A lysine projects from one end of this binding site on a rhodanese domain-containing protein from Wallemia. Beside it lies a loop bearing a leucine and a serine, and farther along runs a helix with exposed alanines.

Target sequence: MNFVQYKDIKPLTEAPTEDKVLIDVREPNEVIQGSIPSSYNLPLSKFEHALDLDDAEFKNLYGFNNPASGNDHKRDSIFFCLSGKRAAIACDLATKRGIKNIHNYQGSYADWLANEQAREQKALD

Starting nanobody (VHH): QVQLQESGGGLVQAGGSLRLSCAASGSISSDAFTTWYRQAPGKQREWVATMDSDGDTFYASSVEGRFTLSRDNAKNTVYLQMNSLKPEDTAVYYCNLYNGLKLYWGQGTQVTVSS

Co-folded model of the target and the binder:
């Protein structure tokens, strides 16, 4: 498991790539209030069961390729939540499932908001 | 409306310790949480550590094992105990409160670590 920071996340939101996926493990009622652009929601409450789905069903429900798939060995999975707690759990569960290329966004959505707020204030000055 | 005040910064020799305080006043929700950031001259602000509303703590890899968060709920204060300080820890340290979907910032406290 690797740690990533805002500077690693921001470019992905501006120019998404097929080899990296941003995964918000918060519950849907939190995500509807805002999330990181280009992210997908896989709630921690659904995490283990979701990884057991066949690839077509997973893609239909969550909108991205199942990272536990035998065919998805090259993609980076980047997990985040609000403060970091649930993302750490998701990373641990993914590691136990043998998923490779796992990243944890340190500070998570709160850090994203802090950096976006600072960037917007600087643009106004 | 929330106000934050950092304190406890100063000049310290490498290997030394400091304890920073982030005191909050105003209307603070039960799910609010505190994050410490730091910013060195000419660099971007970096995340240092978070204490969530349940009291669980998370640290940047550069400070883990040396910095410890604690809190005093009666005083609405979060502390950052900084041990084994290095010159690269030199920065202005800011506390941030996530409270009701809004972010509040203190004015910052300078920490300077001499070699």
């Amino acid at each position: 498991m690797n740690f990533v920071q805002y500077k690693d996340i921001k470019p992905l939101t501006e120019a998404p790539t097929e080899d990296k996926v941003l995964i918000d493990v918060r519950e849907p009622n939190e995500v509807i209030q805002g999330s990181i652009p280009s992210s997908y929601n896989l709630p921690l409450s659904k995490f283990e069961h979701a990884l057991d789905l066949d690839d077509a069903e997973f893609k239909n429900l969550y909108g991205f390729n199942n990272p536990a798939s035998g065919n998805d060995h090259k993609r980076d999975s980047i997990f985040f939540c609000l403060s970091g707690k649930r993302a750490a759990i998701a990373c641990d569960l993914a590691t136990k499932r043998g998923i490779k290329n796992i990243h944890n966004y340190q500070g998570s959505y709160a850090d994203w908001l802090a950096n976006e707020q600072a960037r917007e204030q600087k643009a106004l000055d | 409306q929330v106000q934050l005040q950092e304190s406890g910064g100063g000049l310290v020799q490498a290997g030394g310790s400091l304890r920073l305080s982030c005191a909050a006043s105003g209307s603070i929700s039960s799910d609010a949480f505190t994050t410490w950031y730091r910013q060195a001259p000419g660099k971007q602000r970096e995340w240092v550590a978070t204490m969530d509303s349940d009291g669980d703590t998370f640290y940047a890899s550069s400070v883990e094992g040396r910095f410890t968060l604690s809190r005093d709920n009666a005083k609405n204060t979060v502390y950052l105990q900084m041990n084994s300080l290095k010159p690269e820890d030199t920065a202005v340290y800011y506390c941030n409160l996530y409270n009701g979907l809004k972010l509040y910032w203190g004015q910052g406290t300078q920490v300077t670590v001499s070699s």

Numbering is sequential along each chain, with no antibody scheme. All structures and outcomes here are computed, so experiments could disagree.

In the starting model, binder D54 and D56 form salt bridges with that lysine, K85, and binder F58 rests against it. Binder F33 and Y98 cover target L82, while binder L103 meets the target helix at L113, A114 and Q117. Framework residues Y37, W47 and W105 also make contact. Every substitution below is in the binder and is compared with the working design, the best one so far.

## Step 1: F33H, T50Y, L103R

Introducing F33H, T50Y and L103R is predicted to lower binding sharply. The variant has no reliable pose, so its contacts are unknown. Binder F33 had covered target L82, S83 and A110, and L103 had lain along the helix. Polar or charged replacements may suit those largely nonpolar patches poorly.

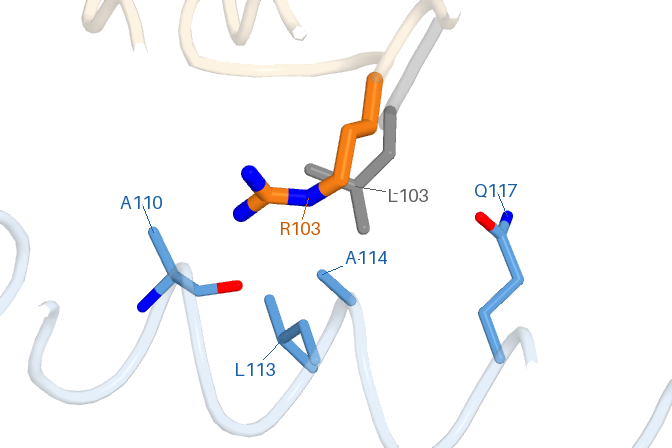
L103R overlaid on the earlier pose, with the old side chain gray, the new one orange, and target A110, L113, A114 and Q117 blue. Dashes in these pictures mark polar contacts in a single prediction; the text goes by what most predictions agree on, which may be fewer bonds.

## Step 2: D52W, D56N, Y98N

Together, D52W, D56N and Y98N seem to diminish predicted affinity greatly, leaving no trustworthy complex. Asparagine cannot keep the salt bridge from 56 to target K85 or replace the ring of 98 against target L82. Tryptophan may also crowd position 52, where aspartate only grazed the target.

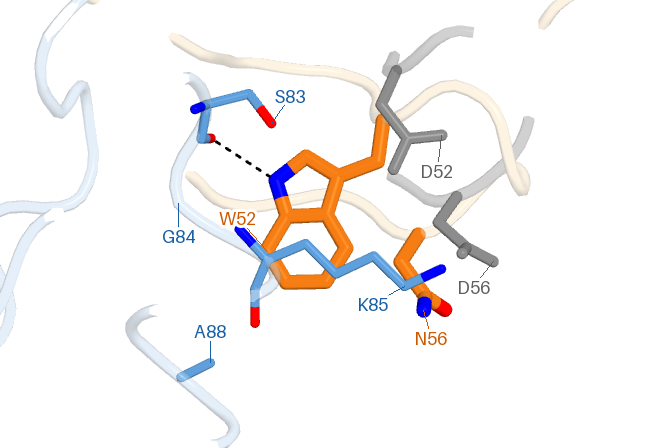
D52W and D56N near target S83, G84 and K85.

## Step 3: D56N, Y98A, L103K

It would seem that D56N, Y98A and L103K leave computed affinity far lower. The binder cannot be placed with confidence. Its contacts with target K85, L82 and the helix are all altered at once, so the blame cannot be divided.

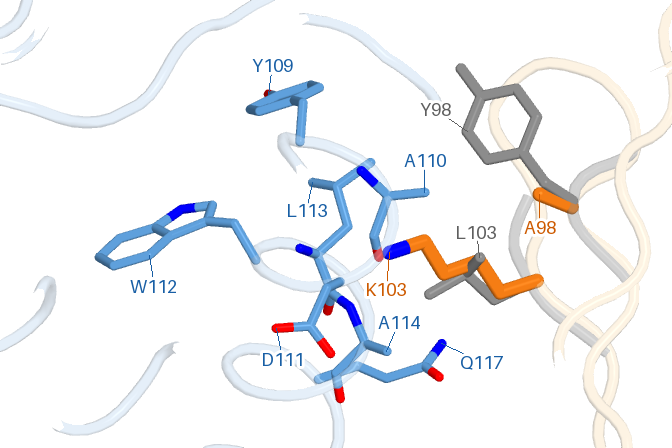
L103K and Y98A overlaid on the earlier pose, near target A110, L113, A114 and Q117.

## Step 4: D52S, F58Y

With D52S and F58Y in place, the binder is predicted to fall far short of the working design. No convincing pose emerges. Binder D52 had only brushed target S83 and K85, and tyrosine merely adds a hydroxyl to the ring lying on target G84 and K85, so the old contacts do not explain a loss this large.

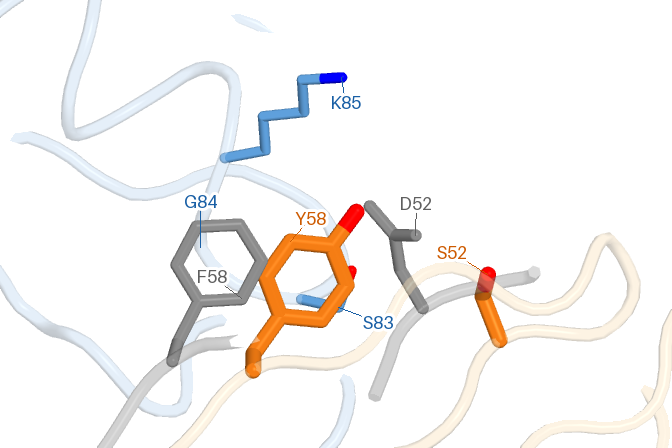
F58Y and D52S beside target S83, G84 and K85.

## Step 5: T50P, L103I

Introducing T50P and L103I is expected to raise binding greatly, and both are carried forward. In CDR3, I103 keeps leucine's contacts with target L113 and A114 and adds a backbone hydrogen bond to Q117. In CDR2, P50 skims target S83 just as threonine did.

Binder D56 now also presses against target K85, although Y59 loses its backbone bond to target Q106 and W105 leaves target A114. The more constrained side chains may seat the binder better, but neither can be credited alone.

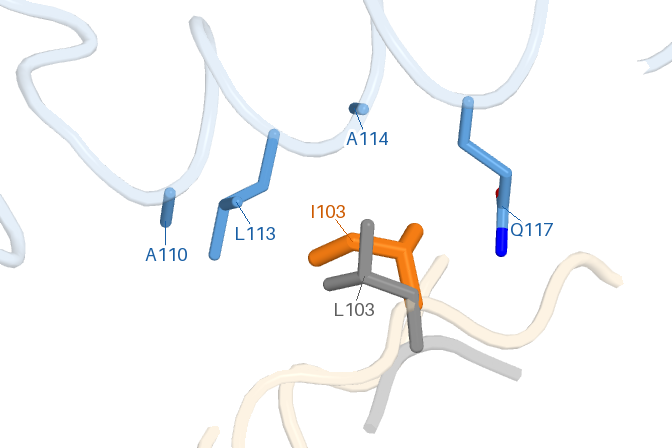
L103I against target A110, L113, A114 and Q117.

## Step 6: P50R, D54P, F58V

The CDR2 substitutions P50R, D54P and F58V seem to cut modelled affinity severely. R50 gains a hydrogen bond to the backbone of target S83, but V58 trades target G84 and K85 for Q106, and P54 makes no lasting contact. Binder D56 also stops packing against K85. Uncovering the lysine probably costs more than the new bond returns.

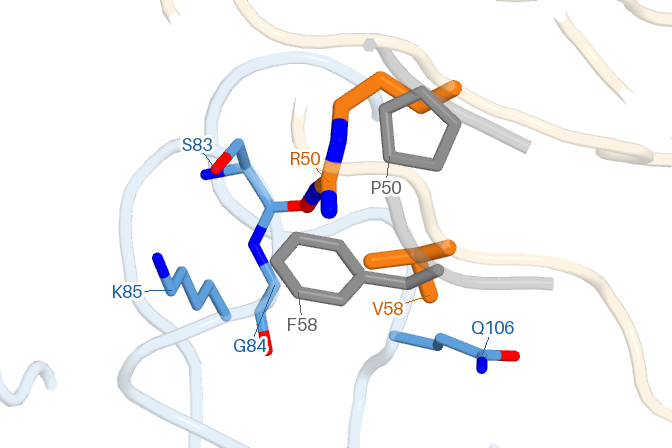
P50R and F58V with target S83, G84, K85 and Q106.

## Step 7: D52N, I103T

D52N with I103T would seem to leave predicted affinity much lower. T103 hydrogen-bonds to target Q117 but gives up the nonpolar contacts with L113 and A114, and binder W105 loses its own bond to Q117. N52 removes a negative charge near target K85 and no longer reaches it. Either change could be responsible.

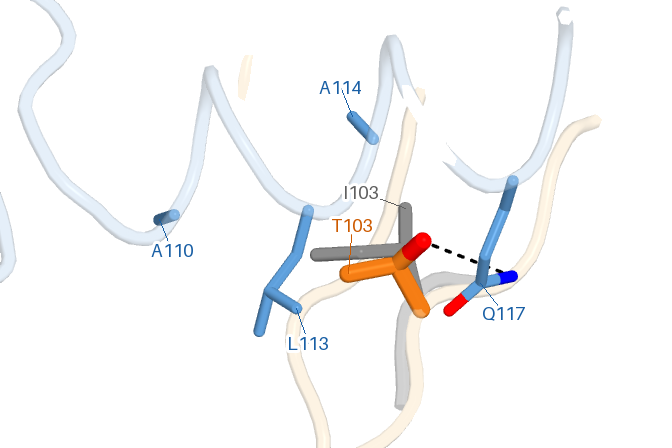
I103T beside target L113, A114 and Q117.

## Step 8: P50T, D56Q, F58W

With P50T, D56Q and F58W in place, the modelled binder appears to underperform the working design badly, and its pose is uncertain. Position 50 reverts to threonine, glutamine removes the charge that paired with target K85, and a larger ring must fit beside that lysine. The two bulkier side chains may compete for room.

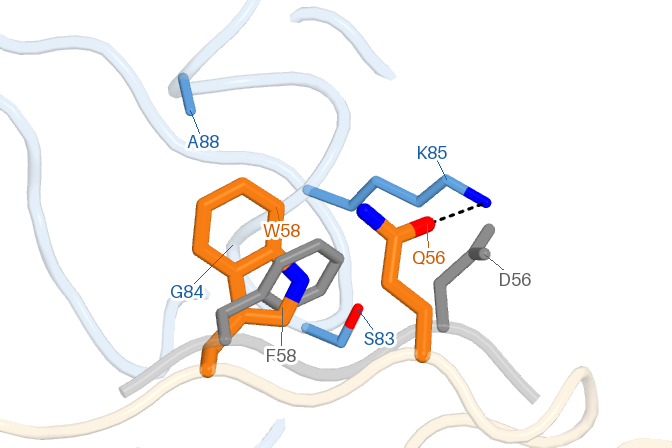
F58W and D56Q near target G84, K85 and A88.

## Step 9: F58L, N96L, Y98P

Introducing F58L, N96L and Y98P is predicted to weaken binding drastically, with no dependable pose. Two rings disappear: binder F58 from target G84 and K85, and Y98 from target L82, A110 and L113. Proline may also distort CDR3, whereas N96 had little contact to lose.

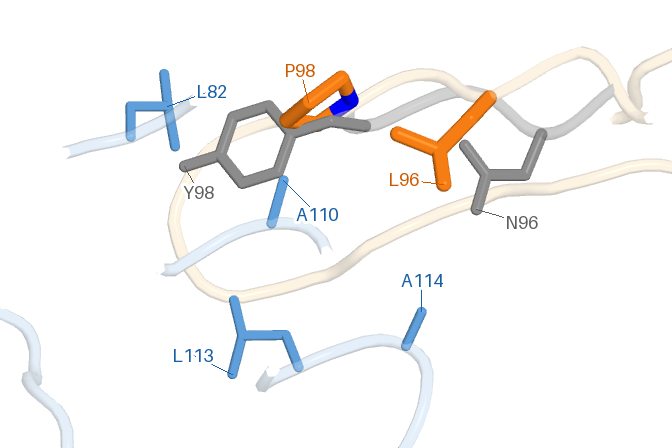
Y98P and N96L with target L82, A110, L113 and A114.

## Step 10: D52N, Y59H

D52N and Y59H seem to reduce computed affinity steeply. The complex cannot be modelled reliably, and neither original residue made more than glancing contact, so the cause is unclear. Still, all four variants that replace binder D52 have fared much worse. Its charge or its effect on CDR2 shape may matter, though it has not been changed alone.

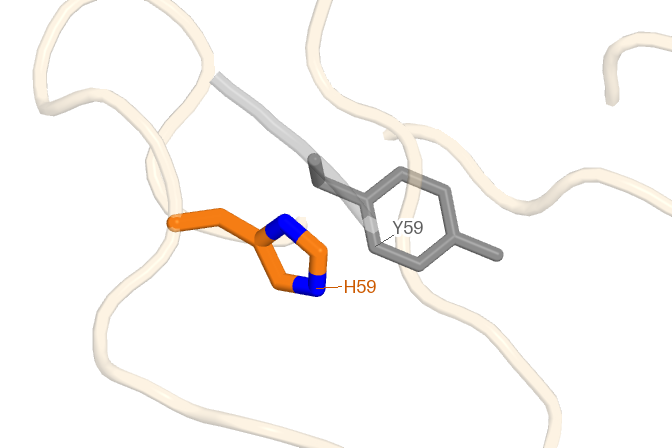
Y59H overlaid on the earlier pose, with no target residue close enough to draw.

## Step 11: F33L, D56E, F58L

It would seem that F33L, D56E and F58L leave expected affinity lower. In CDR1, L33 holds target L82 and S83 but loses A110. E56 exchanges the salt bridge to target K85 for a backbone hydrogen bond, and L58 shifts from K85 to target A88. A looser grip on the lysine is a plausible cause: keeping a charge does not guarantee keeping its geometry.

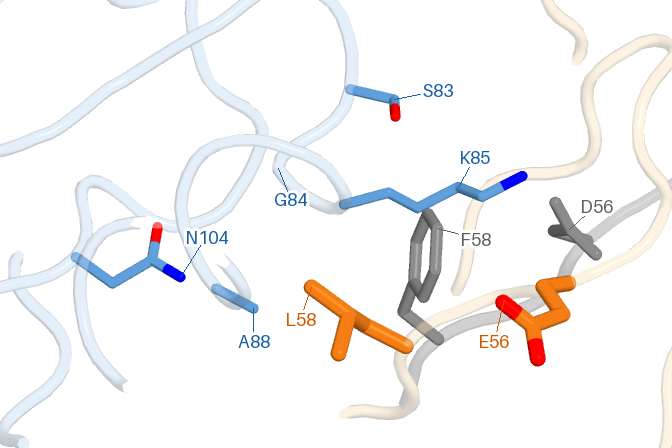
F58L and D56E around target G84, K85 and A88.

## Step 12: F33V, D56S, F58W

With F33V, D56S and F58W in place, the binder is predicted to outbind the working design, and all three are kept. S56 replaces the salt bridge with a hydrogen bond to target K85. W58 spreads across target S83, G84 and K85 and bonds to the S83 backbone. V33 retains target L82 and S83 but loses A110, while framework W47 and W105 gain contact with target D111 and A114, respectively.

The salt bridge from 56 is thus dispensable here. Small serine may accommodate W58 better than glutamine did in step 8, though positions 33 and 50 differ too.

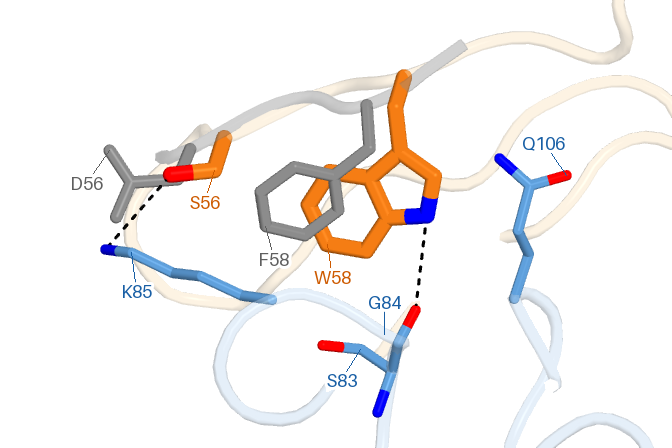
F58W and D56S with target S83, G84 and K85.

## Step 13: P50V, W58F, L101G

P50V, W58F and L101G seem to enhance predicted affinity, giving a new working design. The local contacts do not explain it: F58 keeps only target K85, V50 still just grazes target S83, and G101 drops leucine's contact with target Q33. Elsewhere, framework Y37 reaches target A114 and R45 hydrogen-bonds to target N115, so the binder may settle more favorably against the helix.

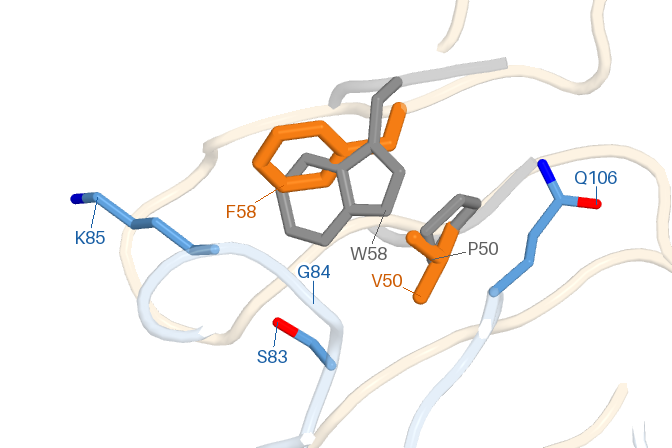
W58F and P50V near target S83, K85 and Q106.

## Step 14: V33F, I103L

Restoring two starting residues, V33F and I103L, would seem to leave computed affinity about where it was, and the working design stays. F33 regains target S83 and A110, while L103 keeps target L113 and A114 but loses Q117. The new Y37 and R45 contacts also vanish, so gains and losses may cancel.

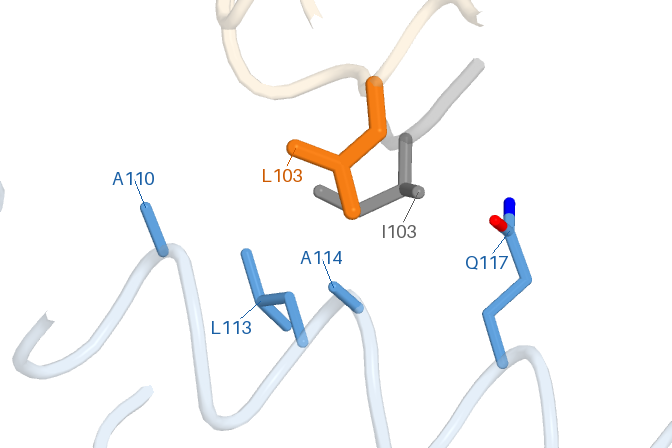
I103L alongside target L113, A114 and Q117.

## Step 15: D31Q, Y98R, I103N

With D31Q, Y98R and I103N in place, the binder is expected to trail the working design by a wide margin, and no credible pose is found. Binder D31 had hardly engaged the target, but Y98 and I103 together covered target L82, L113 and A114. Making both strongly polar probably leaves that hydrophobic patch without a partner.

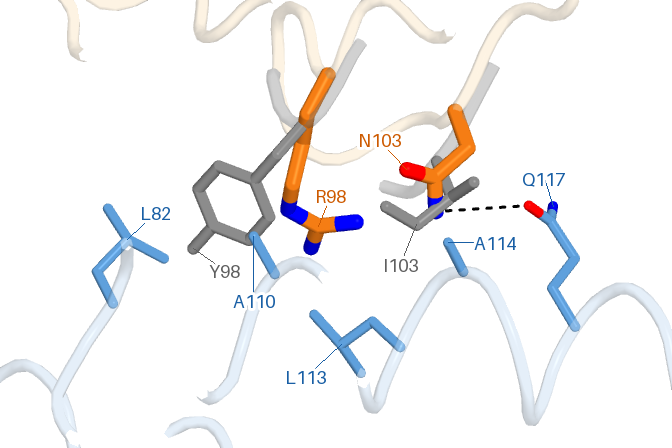
I103N and Y98R near target L82, L113, A114 and Q117.

## Step 16: F58Y, Y59F, I103S

Introducing F58Y, Y59F and I103S is predicted to leave binding roughly intact, and they are not adopted. Y58 still lies on target K85, and F59 stays marginal. S103 keeps target L113 and the backbone bond to Q117 but loses A114. New contacts from binder Y98 to target Y109, and from W105 to target A114 and A118, may compensate. Tolerance of Y58 here also casts suspicion on D52S in step 4, although the backgrounds differ.

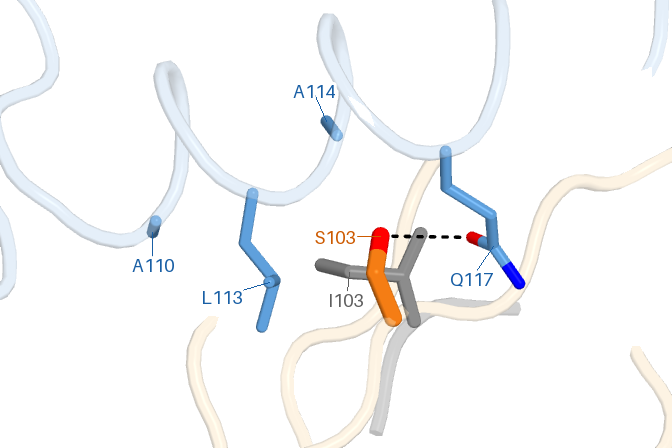
I103S next to target L113, A114 and Q117.

## What this target wants

The best design comes from step 13. It carries F33V, T50V, D56S, L101G and L103I, has a confidently modelled interface, and is predicted to bind far better than the start.

Final sequence: QVQLQESGGGLVQAGGSLRLSCAASGSISSDAVTTWYRQAPGKQREWVAVMDSDGSTFYASSVEGRFTLSRDNAKNTVYLQMNSLKPEDTAVYYCNLYNGGKIYWGQGTQVTVSS

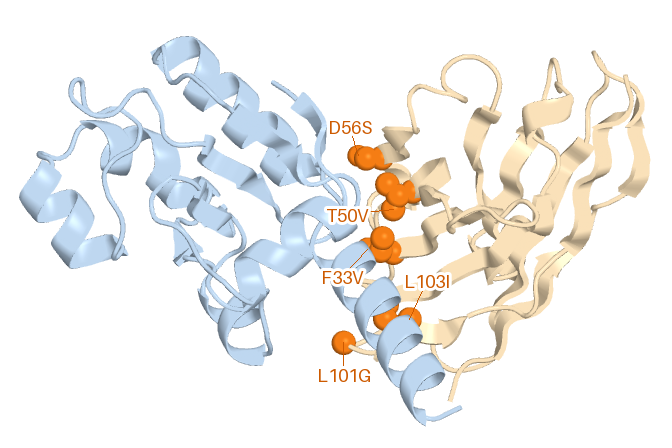
The final complex, with the target pale blue, the binder pale orange, and side chains that differ from the start as orange spheres.

Around target K85, the predictions favor an aromatic ring at binder 58, a salt bridge from D54 and a short polar partner at 56, with D52 hydrogen-bonding to target S83. For target L82, they favor binder Y98 and a hydrophobic residue at 33, either valine or phenylalanine.

Along the helix, isoleucine at binder 103 combines nonpolar packing with a backbone bond to target Q117, although leucine and serine are tolerated in some combinations. Framework Y37, R45, W47 and W105 supply much of the remaining interface and are never varied.

The predictions argue against replacing binder D52 or Y98, putting an aliphatic residue at 58, or placing a positive charge at 103. Because every step combines substitutions, each of these preferences is an inference from recurring patterns.